# Fitting a nanobody to a site of helices, strands and loops

A surface that mixes oily side chains with polar groups and exposed backbone poses a double problem: a binder must cover the nonpolar patches while replacing the hydrogen bonds those polar groups made with water. The target here was a dinitrogenase iron-molybdenum cofactor biosynthesis domain-containing protein from Bacteroidota, and the binder a 120-residue nanobody. All structures and binding effects described are computed estimates that experiments would have to confirm.

Target sequence: MKKRVAIPVTNEQLSEFFGECNHYEIFGIDGKIVDRERMSLPAGTTTSELPGWLEEMGITDVITFRVNPKIIHLFASKKVNLFVGVPVNSPEVLIEEYLQGKLESDEKIIREITYSTKKIDV

Starting nanobody: DVQLVESGGGLVQPGGSLRLSCAASGDISRFLFMGWYRQAPGKQRELVATIYVTGVTDYADSVKGRFTISRDNAKNTVYLQMNSLRPEDTAVYYCNAFSLRPRSGRSNYWGQGTLVTVSS

A model of the two together, with the target as the first chain:
Amino acid sequence: MKKRVAIPVTNEQLSEFFGECNHYEIFGIDGKIVDRERMSLPAGTTTSELPGWLEEMGITDVITFRVNPKIIHLFASKKVNLFVGVPVNSPEVLIEEYLQGKLESDEKIIREITYSTKKIDV
Amino acid sequence: DVQLVESGGGLVQPGGSLRLSCAASGDISRFLFMGWYRQAPGKQRELVATIYVTGVTDYADSVKGRFTISRDNAKNTVYLQMNSLRPEDTAVYYCNAFSLRPRSGRSNYWGQGTLVTVSS
Repeated sequence: MKKRVAIPVTNEQLSEFFGECNHYEIFGIDGKIVDRERMSLPAGTTTSELPGWLEEMGITDVITFRVNPKIIHLFASKKVNLFVGVPVNSPEVLIEEYLQGKLESDEKIIREITYSTKKIDV
Repeated sequence: DVQLVESGGGLVQPGGSLRLSCAASGDISRFLFMGWYRQAPGKQRELVATIYVTGVTDYADSVKGRFTISRDNAKNTVYLQMNSLRPEDTAVYYCNAFSLRPRSGRSNYWGQGTLVTVSS
């Protein structure tokens, strides 16, 4: 199964916040890594527009640390798999963990995300 | 890997009530959240209500005060209690779940939908 995995990067590491990155590292996967490219964020695009844009660019998977629940819900209607709460590490380490099926979410970040929704909406 | 099955839809008069159920084939505590979307004819699917793994809930403005989302972890089931129904609530209602562990290559799971019709 062919995949295009996007990792938002800041200072050579997974960005701490989904919408606040220097660029995306894009890994083409066909059983193994077959391509790697850098893709800049579109000028003037809000964070809420990114899920649709990533889908339009053919991205199949996105690896994130922190992401606002509103953004997670926007991904729900897209054909893009979203990994949430993945501990910060280099793109090289993360893509290898992705290939091995070993990506895991940090439970503290998962709890933080659910509580941030409570703060916003209550 | 996990299947979601909705039930409880039907025809009801304005002002009436319905309770939708979404039964999961596995442990719902593995999801970050479960929730309900709806899609009226000719319209886009819209988020209605969400319940997070922590028990925190959230609602679309159009249903606040009338709809209540809840869950029963022992039955792996999420409910949507819909009160004071209006004709504009007529839609197919879809159960949704977001996986904490998308190792199967899917982060979102959807049920088949259940029709709710609010009409005289």

Numbering runs sequentially along each chain and follows no antibody scheme. At the start, the binder's CDR1 and CDR2 loops met the target's helical residues Ile72, His73 and Thr114, while CDR3 lay along the target strand from Asn81 to Val84. Each variant carried replacements in the binder and was compared with the template, the best design up to that point.

## Variant 1

Leu32Ile + Asp58His ranked about level with the starting template, which was kept. In CDR1, Leu32 had only grazed the target, whereas isoleucine rested against target Ile113 and Thr117. CDR2 position 58 made no lasting contact with either side chain. The added contacts brought no net advantage.

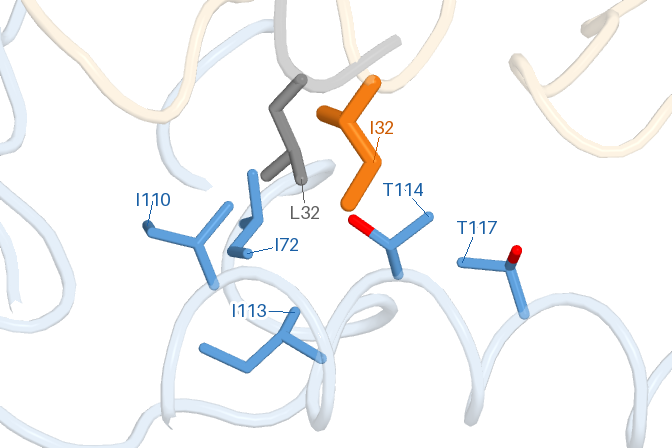
Leu32Ile near target Ile113 and Thr117, with the old side chain gray, the new one orange and target residues blue. Each close-up shows one of several predicted models, with close polar atoms joined by dashes; the text follows the consensus of the predictions, so the two can differ.

## Variant 2

Leu32Asn + Ser107Met ranked lower. Asn32 gained a hydrogen bond to target Thr114. In CDR3, methionine reached target Phe83 and Val84 and kept the backbone bond to Asn81, but lost serine's hydrogen bond to the Leu82 backbone. Covering that strand may not have repaid the lost bond, although either replacement could have been responsible.

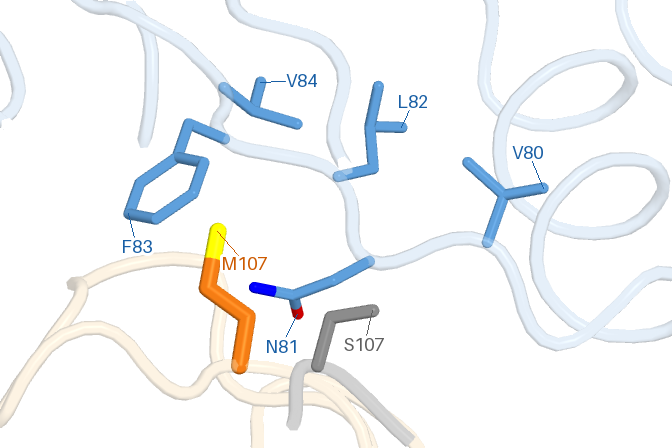
Ser107Met beside the target segment from Val80 to Val84.

## Variant 3

Phe33Ser + Ser107Leu also fell below the template. The CDR1 ring of Phe33 had covered target Ile72 and His73, but the small, polar serine merely brushed His73. Leu107 kept none of serine's contacts with the target strand, and the binder shifted. Two attachment points had been disturbed together, so their costs could not be separated.

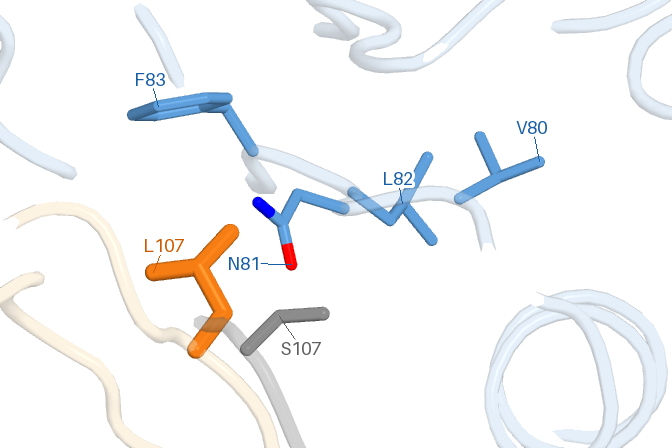
Ser107Leu with target Val80, Asn81, Leu82 and Phe83.

## Variant 4

With Tyr52Trp + Ser107Tyr, the ranking was essentially unchanged, and the template stayed. In CDR2, tryptophan gave up tyrosine's hydrogen bond to target His73 but spread over Pro69, Ile72, Thr114 and Thr117. Tyr107 traded serine's bonds for new ones to the target backbone at Lys78, Lys79 and Val80. A large side chain could therefore fit at 107, perhaps because this one still offered a hydroxyl.

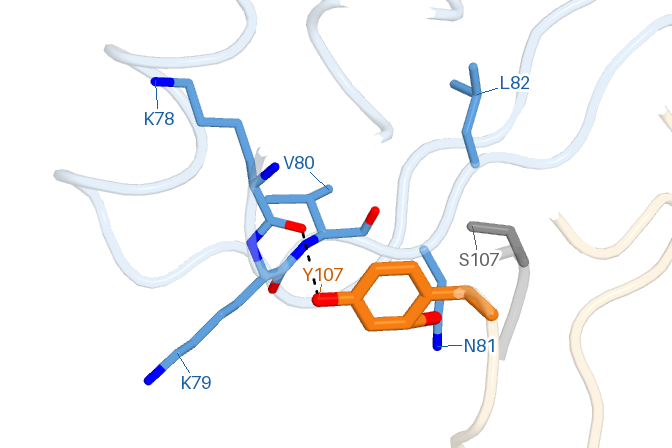
Ser107Tyr alongside target residues Lys78 to Leu82.

## Variant 5

Val56Tyr + Phe98Leu ranked lower. CDR2 position 56 touched target Lys118 both before and after. In CDR3, Phe98 had bridged target Ile72, Leu82 and Val84; leucine kept Ile72 and found Ala76, but left the strand as the binder moved. The broad ring probably suited this nonpolar patch better.

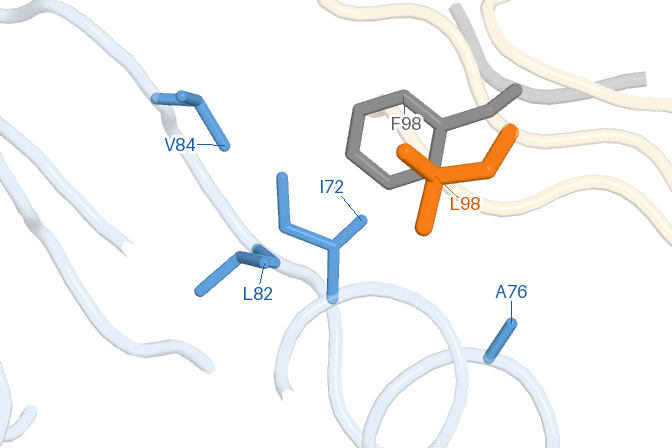
Phe98Leu among target Ile72, Ala76, Leu82 and Val84.

## Variant 6

Phe33Trp + Ser107Leu ranked far lower. No reliable binding arrangement was predicted, so there were no new contacts to interpret. The same Leu107 had accompanied a smaller drop in variant 3, suggesting that tryptophan was harder to accommodate than serine opposite target Ile72 and His73.

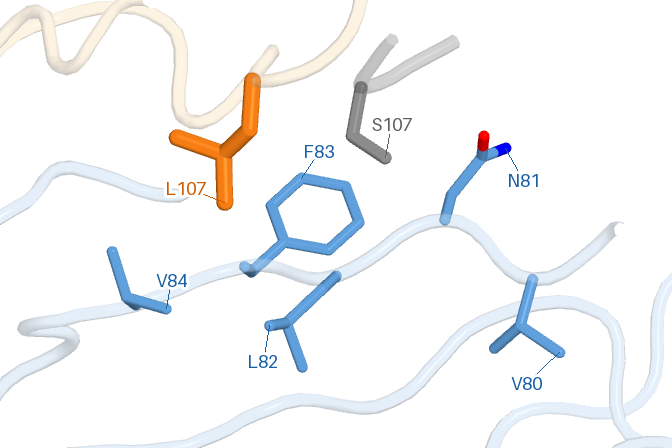
Ser107Leu with target residues Val80 to Val84.

## Variant 7

Tyr52Thr + Asp58Ile came out lower. The short threonine lost tyrosine's hydrogen bond to target His73 and its contact with Thr114. Ile58 newly engaged target His73, Ile120 and Val122, apparently without compensating. Since the variant with Trp52 had held level without that hydrogen bond, ring size may have mattered more than the hydroxyl.

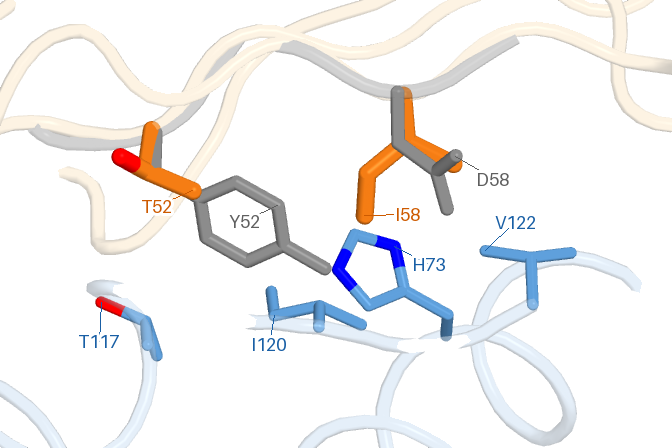
Tyr52Thr + Asp58Ile near target His73, Thr117, Ile120 and Val122, with the old binder laid onto the new pose.

## Variant 8

Leu100Ile + Arg106Glu ranked about the same and was not carried forward. In CDR3, Leu100 had touched target Ile110 and made a backbone hydrogen bond to Ser105; isoleucine only skimmed Ser105. The contacts did not explain why this loss was tolerated. Position 106 hardly met the target, consistent with a charge reversal there mattering little.

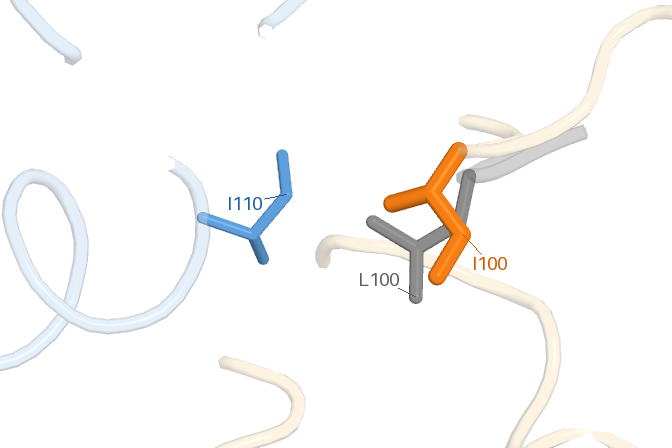
Leu100Ile next to target Ile110.

## Variant 9

Leu100Ile + Arg103Tyr ranked higher and became the template, with both replacements retained. Ile100 again made little contact. In CDR3, Arg103 had scarcely reached target Gly101, but tyrosine lay against target Phe83, Gly101 and Leu103 and hydrogen-bonded to the backbone of Lys102 and Leu103. Binder Arg101 also formed a salt bridge with target Glu104, and binder Thr54 a hydrogen bond with target Thr114.

Because Ile100 had brought no gain in variant 8, tyrosine was the likelier cause. Its ring could cover nonpolar surface while its polar groups satisfied the exposed loop backbone.

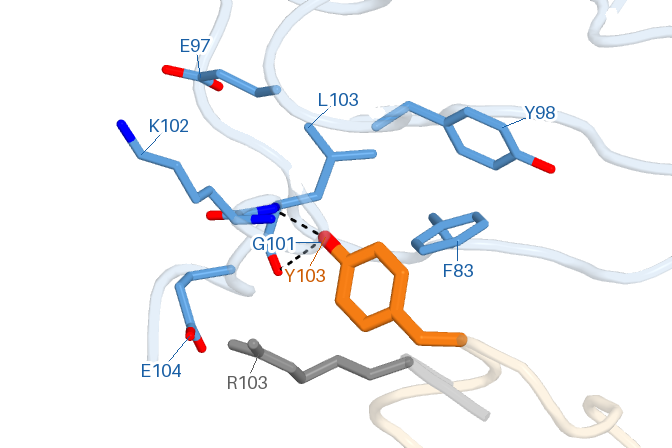
Arg103Tyr with target Phe83, Tyr98 and residues Gly101 to Glu104.

## Variant 10

Thr54His + Gly105Asn ranked below the new template. In CDR2, histidine touched target Arg111 and Thr114 but lost threonine's hydrogen bond to Thr114 and its contact with Tyr115. In CDR3, Asn105 gained a backbone bond to target Asn81, yet the salt bridge to Glu104 disappeared. A compact hydroxyl may have fitted this helix better, though removing a flexible glycine could also have cost something.

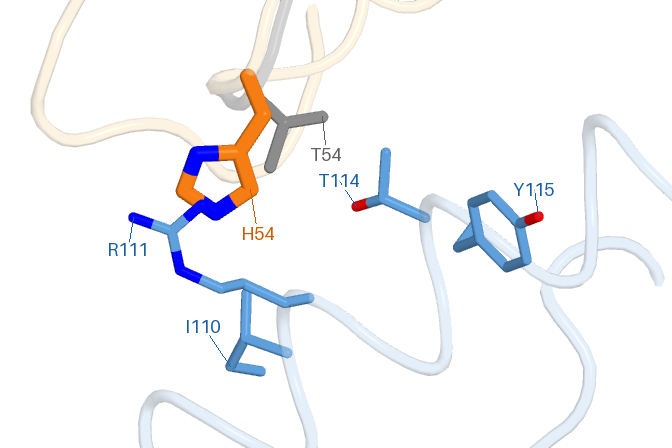
Thr54His beside target Ile110, Arg111, Thr114 and Tyr115.

## Variant 11

Tyr52Val + Tyr103Met dropped far lower in the ranking. Val52 lost the hold on target His73 and Thr114, Met103 made no stable contact, and the binder shifted. Both replacements were nonpolar, but neither could supply a flat ring or a side-chain hydroxyl, which plausibly loosened two separate parts of the interface.

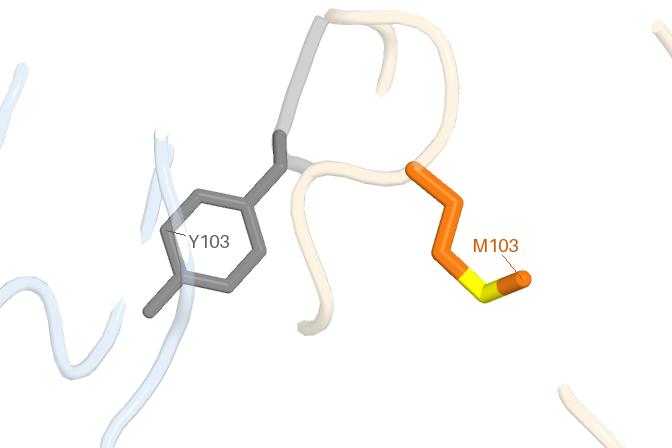
Tyr103Met, with the old binder laid onto the new pose and no target residue near enough to draw.

## Variant 12

Phe33Pro + Ser107Phe ranked far lower. The prediction yielded no trustworthy complex. Proline removed the ring that had covered target Ile72 and His73 and may have distorted CDR1, while phenylalanine had no hydroxyl to offer the target backbone. Either could have contributed.

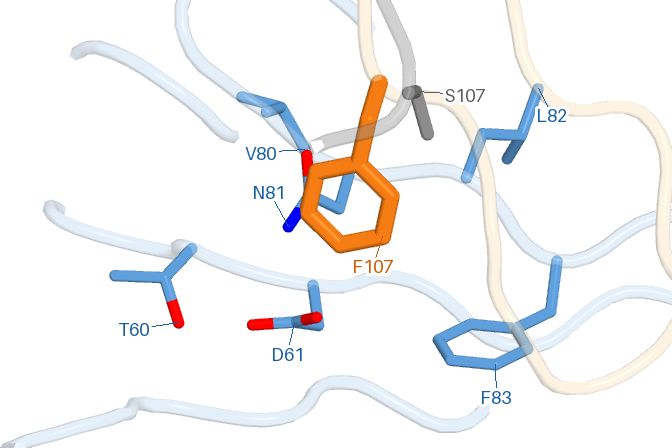
Ser107Phe near target Thr60, Asp61 and Val80 to Phe83, with the variant laid onto the earlier design's pose.

## Variant 13

Thr57Leu + Ile100Leu ranked higher, and the pair passed into the template. Restoring leucine at 100 recovered the contact with target Ile110, perhaps because leucine branches farther from the backbone. CDR2 position 57 had no steady contact before or after, so any contribution was presumably indirect. Since variant 8 had lost the Ile110 contact without penalty, Leu100 could not be given sole credit.

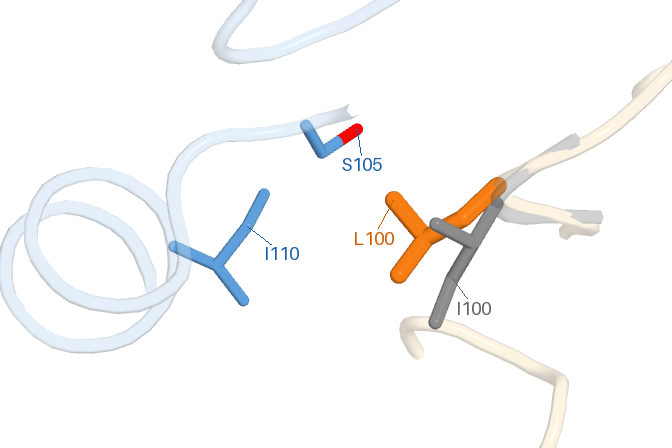
Ile100Leu with target Ser105 and Ile110.

## Variant 14

Leu32Gly + Tyr103Thr ranked far below that template. Glycine removed the side chain that by then touched target Ile110. Thr103 lost all of tyrosine's contacts, which now included target Tyr98, and the binder changed position. Threonine had a hydroxyl but probably lacked the reach to use it.

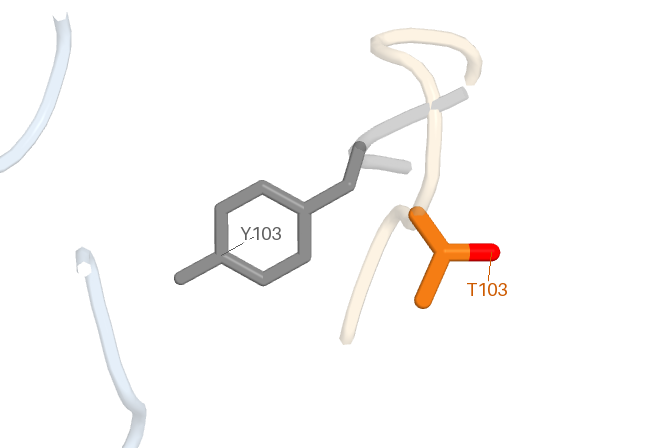
Tyr103Thr, with the old binder laid onto the new pose and no target residue within drawing range.

## Variant 15

Val56Asp + Tyr103Thr likewise ranked far lower. Val56 had nestled against target Thr114 and Tyr115, whereas the charged aspartate made no lasting contact. Thr103 again left the target loop unengaged, the binder shifted, and the Glu104 salt bridge was lost. Every variant that removed Tyr103 fell sharply, pointing to its importance, although each carried a second replacement.

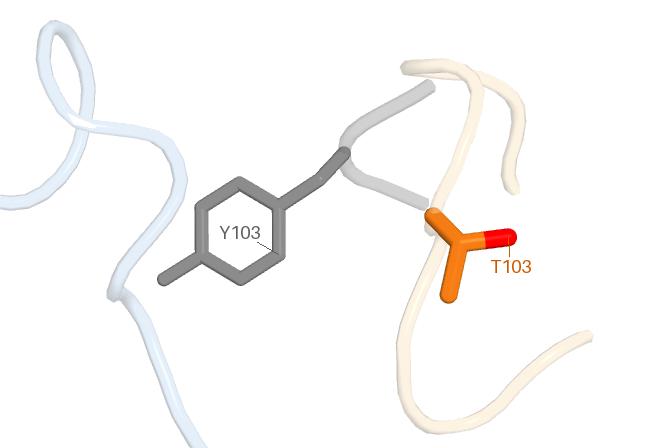
Tyr103Thr, showing the old binder laid onto the new pose with no target residue close enough to include.

## What the target asked of a binder

The best design was variant 13. It differed from the start by Thr57Leu + Arg103Tyr, ranked far higher, and had a confidently predicted interface.

Final nanobody: DVQLVESGGGLVQPGGSLRLSCAASGDISRFLFMGWYRQAPGKQRELVATIYVTGVLDYADSVKGRFTISRDNAKNTVYLQMNSLRPEDTAVYYCNAFSLRPYSGRSNYWGQGTLVTVSS

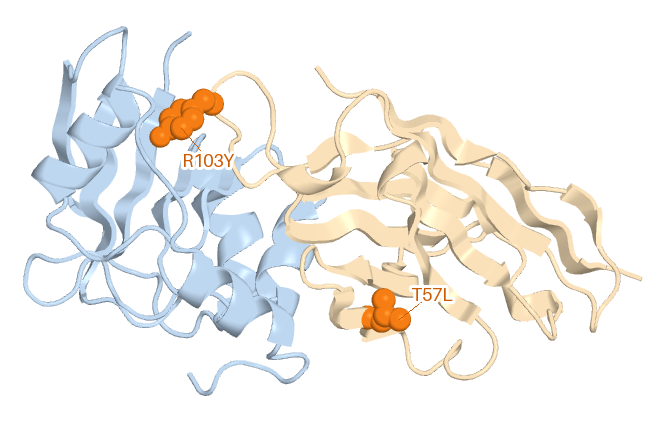
The final complex, with the target pale blue, the binder pale orange and the side chains that differ from the start as orange spheres.

The predictions favored aromatic rings at four binder positions: Phe33 over target Ile72 and His73, Tyr52 at His73 and Thr114, Phe98 across Ile72, Leu82 and Val84, and Tyr103 between Phe83 and the loop backbone at Lys102 and Leu103. Small hydroxyl residues suited binder positions 54 and 107, bonding to target Thr114 and the Leu82 backbone respectively. Binder Leu32, Val56 and Leu100 supplied nonpolar cover for the target helix spanning Ile110 to Tyr115, while binder Arg101 paired with target Glu104.

The predictions disfavored variants that shrank those rings, put tryptophan or proline at binder position 33, placed a charge at 56, or gave 107 a purely nonpolar side chain. These preferences were inferred from paired replacements, and together they favored covering the target's nonpolar patches while keeping its exposed backbone hydrogen-bonded.